# Side-chain replacements in a minibinder against ribonuclease P protein

The target is the ribonuclease P protein component from Cytophagales: MTTEAANEQQTGQPTRHTFSKEERLCSKRLITLLFSKGSSFNLYPLRFVYYSEPGTTPATTQVVISVSKRHFKRAVDRNRLKRQIREAYRLNKHILLADPAKAPSLLGILYIGKEKKSFQSIQKKLNSGLERCLNT

The starting design is a 65-residue minibinder: DEEEEYYSEDFRRLFRLREEILRIRRELEAASEDDVELRERLERELERTEEAMVNEYFELMYGDQ

Predicted complex (target, then binder):
């Protein structure tokens, strides 16, 4: 967290495993667009929703990470899962650089599992999901 | 189908609203460009359904316990 915040001041390049403000999908309008027009697939315990605006080439992927408050009622559990997914993304988002033209402009990563999973399990499925986004 | 069996029930309404949006978009694609009344009605339905979907999303993420 603190190291990540310090790196945000210097970011503009994904080579340092940062997760910058520009990479965070926060707009209600863009979230609506993502879920309204995006394609999706599941790699349990994750669901990926992704969208690229036709005719545009955004500089970076905007990502939202979602954990249900109804299912995981304790904030510590939700925050742990969000941190695990965010960390896995930060370490592995370079996968999208293998084909920047196919990288999505908007990406949603939803935790749909009924139980908490280990970081290794989450990272494995996140990496597979990022690769799959490029192949479509 | 098998993936839906593993879904938390919490996401059921959100994904159902997404399916409804896809249906409305298909109807808009099939509608005659000249049928202004139908297209306007479908666009209003789409906007309403998108609003319901995004509201469900934020309720799932940030709503009261």
């Amino acid at each position: 967290m603190t190291t990540e915040a310090a790196n945000e001041q210097q970011t503009g390049q994904p080579t340092r495993h940062t997760f910058s403000k520009e990479e965070r999908l926060c707009s209600k309008r863009l979230i609506t667009l993502l879920f309204s027009k995006g394609s999706s697939f599941n790699l349990y315990p994750l669901r990926f929703v992704y969208y690229s605006e036709p005719g545009t080439t955004p500089a970076t992927t905007q990502v939202v990470i979602s954990v249900s408050k109804r299912h995981f009622k304790r904030a510590v559990d939700r925050n742990r899962l969000k941190r695990q997914i965010r960390e896995a993304y930060r370490l592995n988002k370079h996968i999208l650089l293998a084909d920047p033209a196919k990288a999505p402009s908007l990406l949603g990563i939803l935790y749909i599992g009924k139980e908490k999973k280990s970081f290794q399990s989450i990272q494995k499925k996140l990496n597979s999901g990022l690769e799959r986004c490029l192949n479509t | 189908d098998e993936e839906e069996e593993y879904y938390s029930e919490d996401f059921r309404r959100l994904f159902r609203l997404r399916e409804e949006i896809l249906r409305i978009r298909r109807e808009l694609e099939a509608a005659s460009e000249d049928d202004v009344e139908l297209r306007e009605r479908l666009e209003r339905e789409l906007e309403r359904t998108e609003e319901a979907m995004v509201n469900e999303y934020f309720e799932l993420m940030y709503g009261d316990q």

The site combines a target helix bearing K28, T32, F35, S36 and K37, a strand surface around N42, R47, S66 and L110 with I112 beside it, and a basic loop from S68 to H71. The binder lays two helices across it. In the first, F11 and F15 cover the area around target L110, while R18, I21 and R25 face the end of the target helix. The second runs from E50, next to target S36, to L60 and M61 near the basic loop.

All structures and effects on binding described here come from computation, not experiment. Each design is built on, and compared with, the incumbent, meaning the best design so far.

## 1. I21V

With I21V, predicted binding is much stronger, and this design becomes the incumbent. Isoleucine and the smaller valine both rest against target S36 from the binder's first helix, while binder F11 gains a contact with target Y111. The shorter side chain may let the helix settle better, though the contacts hardly explain so large a gain.

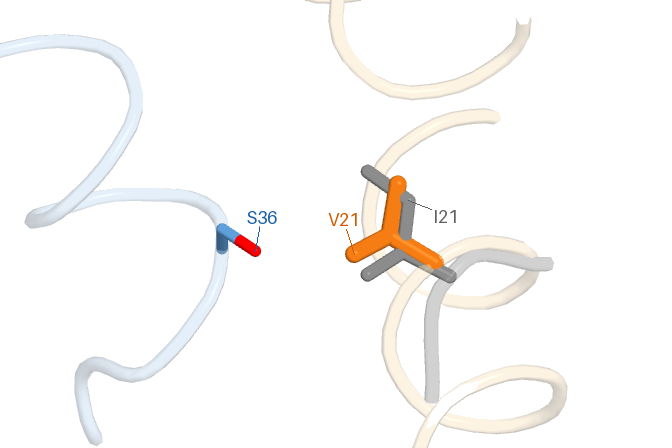
I21V beside target S36, with the old side chain in gray, the new one in orange and target residues in blue. Each close-up shows one of several predicted models, with close polar atoms joined by dashes; some don't hold up in repeat predictions, and the text doesn't count them.

## 2. L22V

L22V gives a poorer predicted binder and is dropped. Leucine, in the first helix, only grazes target S36, and valine has no lasting contact with the target. Since so little interface is lost, the cause may be internal, such as valine's lower preference for helices.

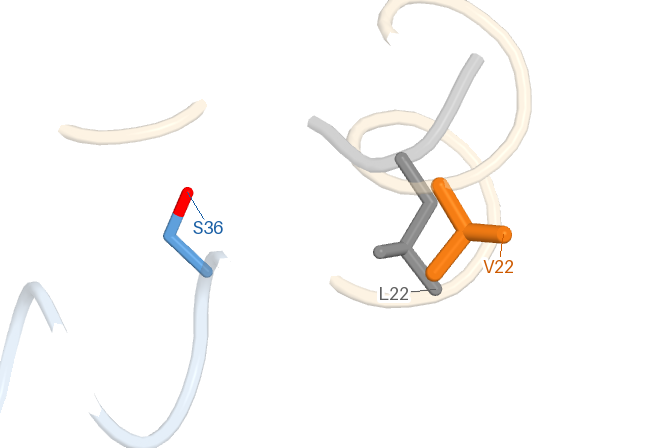
L22V shown with target S36.

## 3. F11V

Predicted binding is far weaker with F11V, so the incumbent stays. The phenylalanine ring lies against target S68, L110, Y111 and I112, whereas the valine design cannot be placed reliably on the target. In this incumbent, the ring appears to be an important nonpolar anchor.

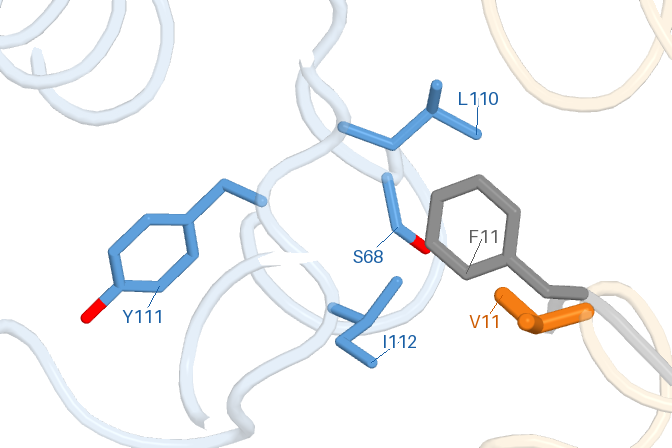
F11V shown with target S68, L110, Y111 and I112.

## 4. R18Q+L60I

R18Q+L60I is a better predicted binder, and both replacements are carried forward. Binder R18 hydrogen-bonds to the backbone of target F35 and G38 but sits near the like charge of target R47. Neutral glutamine keeps the F35 contacts, trades the G38 bond for one to target S40, and removes that charge pairing.

In the second helix, I60 preserves leucine's backbone bond with target K69, adds one with R70, and leans on S68 instead of R70. Less repulsion and better backbone pairing are both plausible, but neither replacement is tested alone.

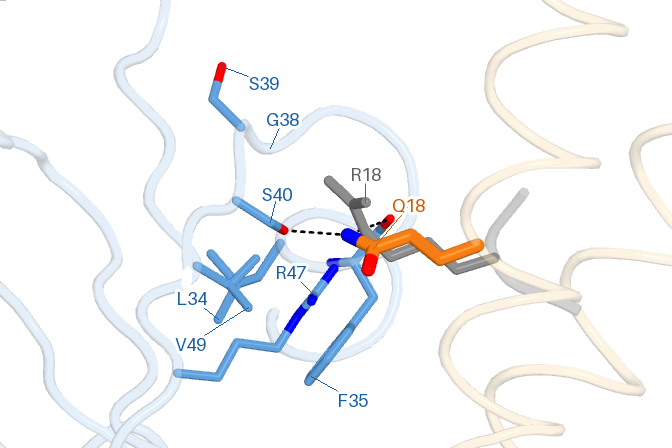
R18Q among target residues including F35, G38, S40 and R47.

## 5. E5K+F58L

E5K+F58L weakens predicted binding and is not kept. Binder position 5, in a loop, has no stable target contact with either residue. At 58, phenylalanine meets target K28, while leucine meets F35.

The binder shifts: its E50 gains a salt bridge with target K37, but its D10, F11 and Q18 lose contacts with target H71, L110 and the F35 backbone, respectively. The penalty cannot be assigned to one replacement.

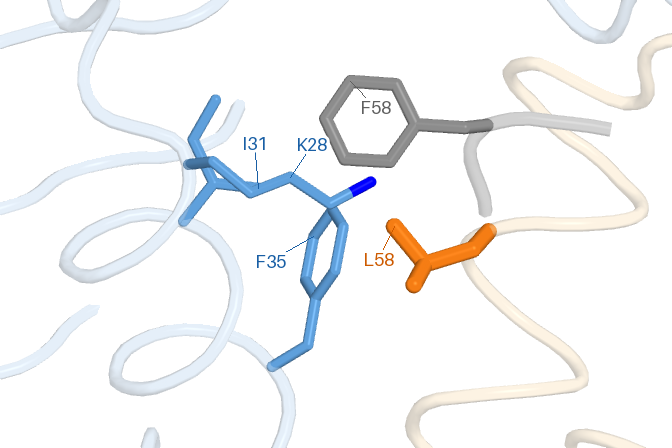
F58L shown with target K28, I31 and F35.

## 6. G63E

The G63E design is a poorer predicted binder, so glycine remains. In the loop after the second helix, its backbone hydrogen bond to target K69 gives way to a glutamate salt bridge with the same lysine. The binder also moves, separating its F11 from target L110 and its Q18 from target F35. These losses may outweigh the new charge pairs, which include binder E50 with target K37.

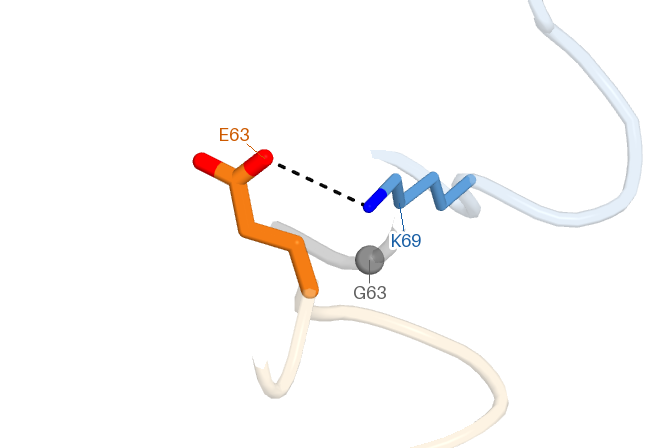
G63E shown with target K69.

## 7. D1Y

D1Y leaves predicted binding essentially unchanged, and the incumbent stands. Neither residue at the binder's N-terminus holds on to the target. Elsewhere, binder D64 gains a salt bridge with target K69 and binder Y7 loses touch with target Y44, with no evident net effect.

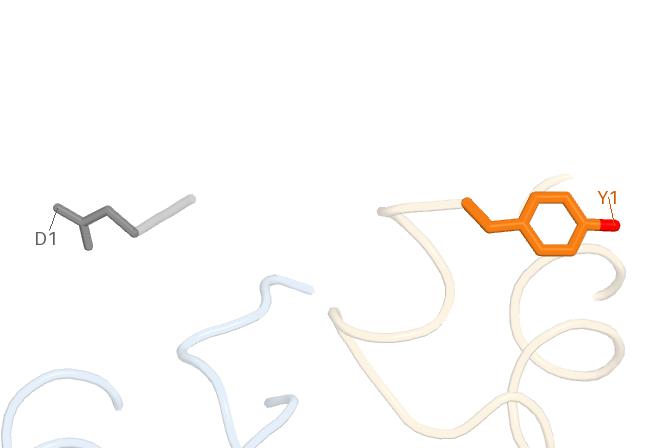
D1Y with the old binder overlaid on the new pose and no target residue near enough to draw.

## 8. R25W

Predicted binding is weaker with R25W, which is discarded. Arginine, in the first helix, hydrogen-bonds to the side chain and backbone of target S36 and lies against the like-charged K37. Tryptophan keeps those bonds and the K37 contact without the charge, so the contacts do not explain the loss.

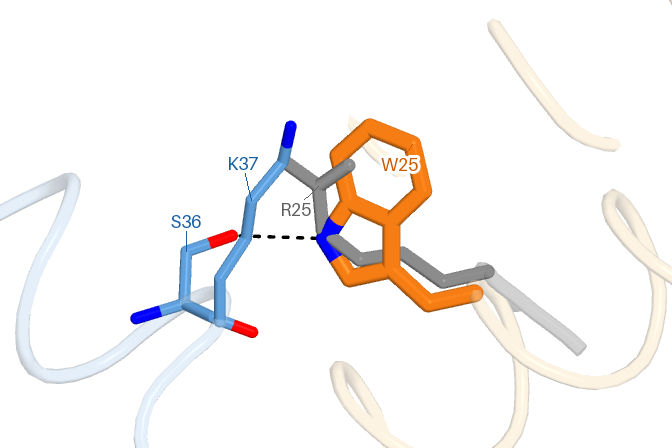
R25W shown with target S36 and K37.

## 9. E3Y+Q18V

E3Y+Q18V makes a far poorer predicted binder, and neither replacement is retained. No dependable model of the complex emerges. In the incumbent, loop residue E3 has no persistent target contact, while Q18 hydrogen-bonds to target S40 and the F35 backbone. Valine's side chain cannot form such bonds, which makes it the likelier cause, although the pair leaves this unresolved.

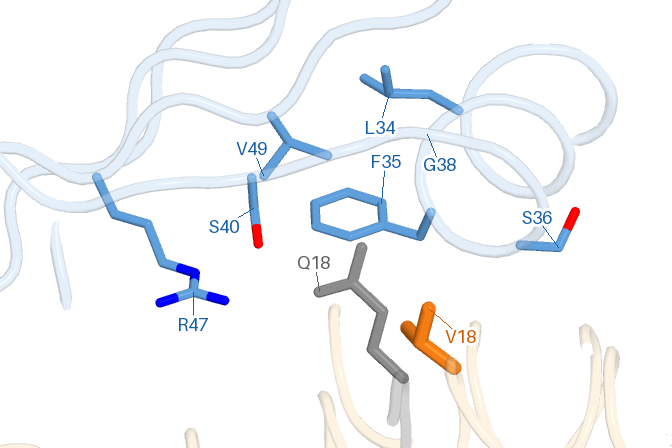
Q18V among target residues including F35, S36, S40 and R47.

## 10. D1P+R25M

With D1P+R25M, predicted binding is weaker and the incumbent holds. Binder position 1 still makes no lasting contact. Methionine at 25 touches target S36 and K37 but lacks arginine's hydrogen bonds. Tryptophan keeps those bonds and also fares worse, so arginine may offer something else, perhaps within the binder. An effect of the proline cannot be excluded.

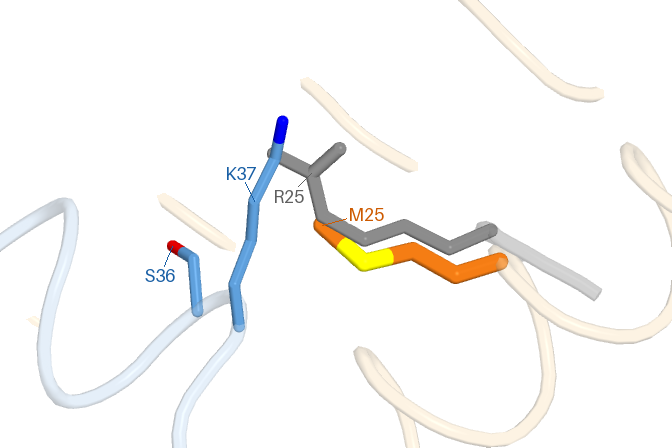
R25M shown with target S36 and K37.

## 11. E50S

E50S sharply weakens predicted binding and is set aside. Glutamate reaches from the second helix to hydrogen-bond with target S36, which the short serine only brushes. Binder Q18 also loses its bond to target S40. The position seems to need a polar group with enough reach to engage the target helix.

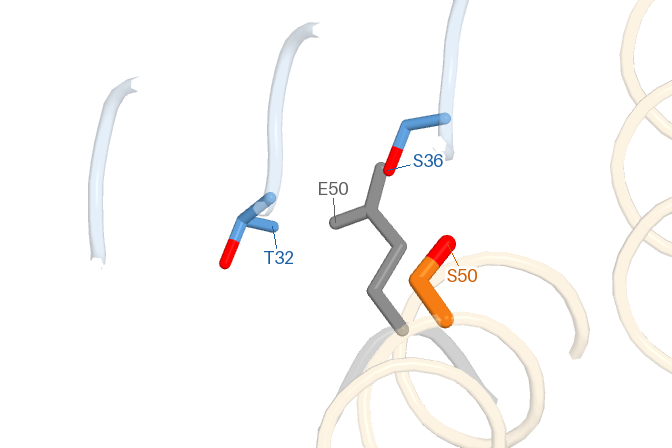
E50S shown with target T32 and S36.

## 12. F11V

F11V, now made alongside R18Q+L60I, yields a better predicted binder and becomes the incumbent. Of phenylalanine's contacts with target S68, L110 and I112, valine keeps only I112. The binder repositions so that its S8 hydrogen-bonds to target H71, its D10 forms a salt bridge with target R70, and its F15 meets target N42. In exchange, D10 gives up its backbone bond to R70 and its H71 contact, and binder Q18 loses its bond to target F35.

The same replacement is very costly in design 3, and only R18Q+L60I distinguishes the two backgrounds. That pair may secure the binder well enough for it to settle differently without the ring.

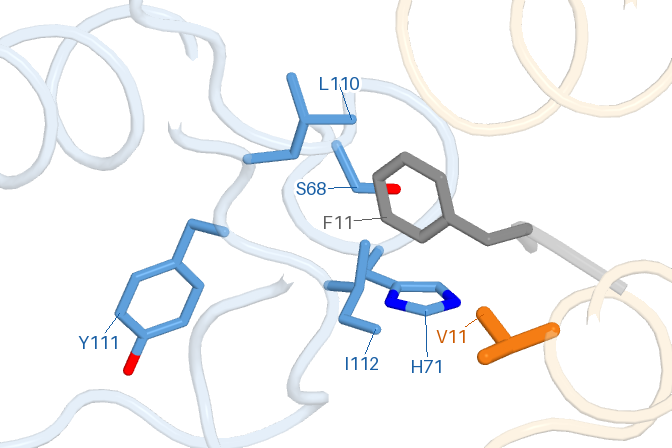
F11V shown with target S68, H71, L110, Y111 and I112.

## 13. E50F

Predicted binding is much weaker with E50F, so glutamate stays. In the incumbent's pose, E50 forms a salt bridge with target K37. Phenylalanine merely rests on target S36, and binder R25 loses its bond to the S36 backbone. A nonpolar ring is probably a poor match for this polar spot.

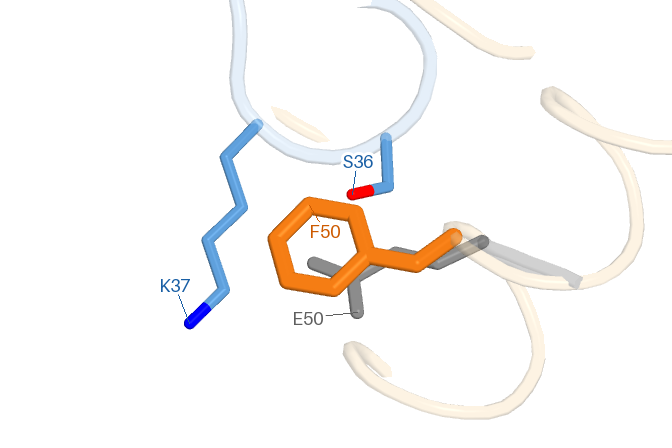
E50F shown with target S36 and K37.

## 14. E50W

E50W produces a poorer predicted binder and is not adopted. Tryptophan contacts target S36 and K37 and hydrogen-bonds to the S36 backbone, but the salt bridge disappears, as does binder R25's bond to that backbone. Its own hydrogen bond may explain why the penalty is milder than with serine or phenylalanine.

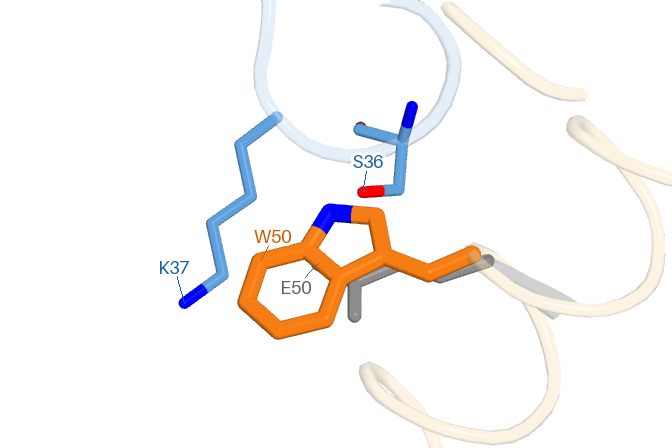
E50W shown with target S36 and K37.

## 15. D10W

Predicted binding is about the same with D10W, and aspartate is retained. Early in the first helix, tryptophan still lies against target R70 but cannot form aspartate's salt bridge. Contact between the aromatic ring and the arginine may make up the difference.

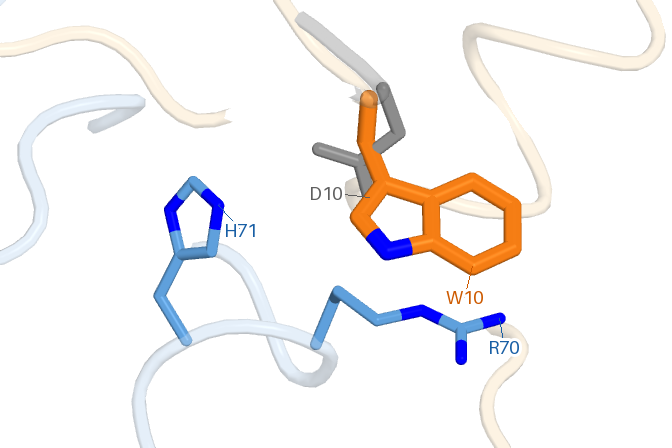
D10W shown with target R70 and H71.

## 16. Y62F

Y62F makes no appreciable difference to predicted binding, leaving the incumbent in place. At the end of the second helix, phenylalanine loses tyrosine's hydrogen bond to target S66, still touches that residue, and adds a contact with target F35. The nonpolar contact may offset the lost bond.

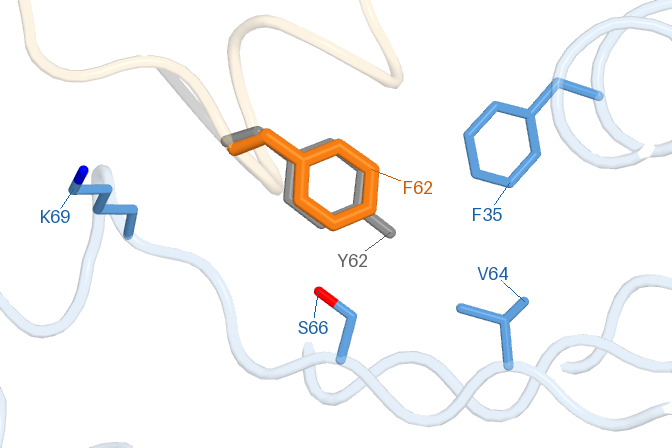
Y62F shown with target F35, V64, S66 and K69.

## The resulting binder

The best overall is design 12, which carries F11V+R18Q+I21V+L60I: DEEEEYYSEDVRRLFRLQEEVLRIRRELEAASEDDVELRERLERELERTEEAMVNEYFEIMYGDQ

It is a far better predicted binder than the starting design, and its interface is modelled with confidence.

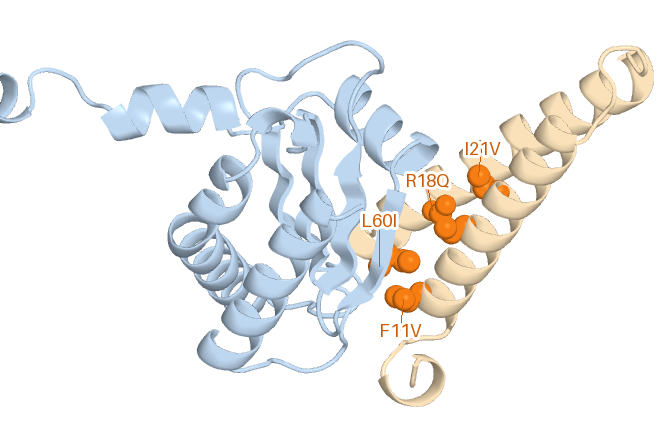
The whole final complex, with the target in pale blue, the binder in pale orange and the side chains that differ from the start as orange spheres.

## What this target wants from a binder

The predictions favor a nonpolar center with polar edges. Binder Y7, V11 and F15 cover target I112, while binder V54, Y57 and F58 gather around target F35, and binder Y57 and M61 reach target L110. Binder I60 and M61 pair their backbones with the target's basic loop. Binder D10 and E59 form salt bridges with target R70, although tryptophan serves about as well at 10. Position 62 accepts tyrosine or phenylalanine.

Near target S36 and K37, the predictions favor glutamate at binder position 50, arginine at 25 and valine over isoleucine at 21. Glutamine at 18 and isoleucine at 60 are supported as a pair. The preferred size at 11 depends on that pair, with phenylalanine favored without it and valine with it.

The predictions argue against serine or bulky aromatics at 50, tryptophan at 25, valine at 22 and glutamate at 63. On this basic surface, adding a salt bridge or removing a like charge does not by itself ensure stronger predicted binding, so each replacement needs judging in the binder that carries it.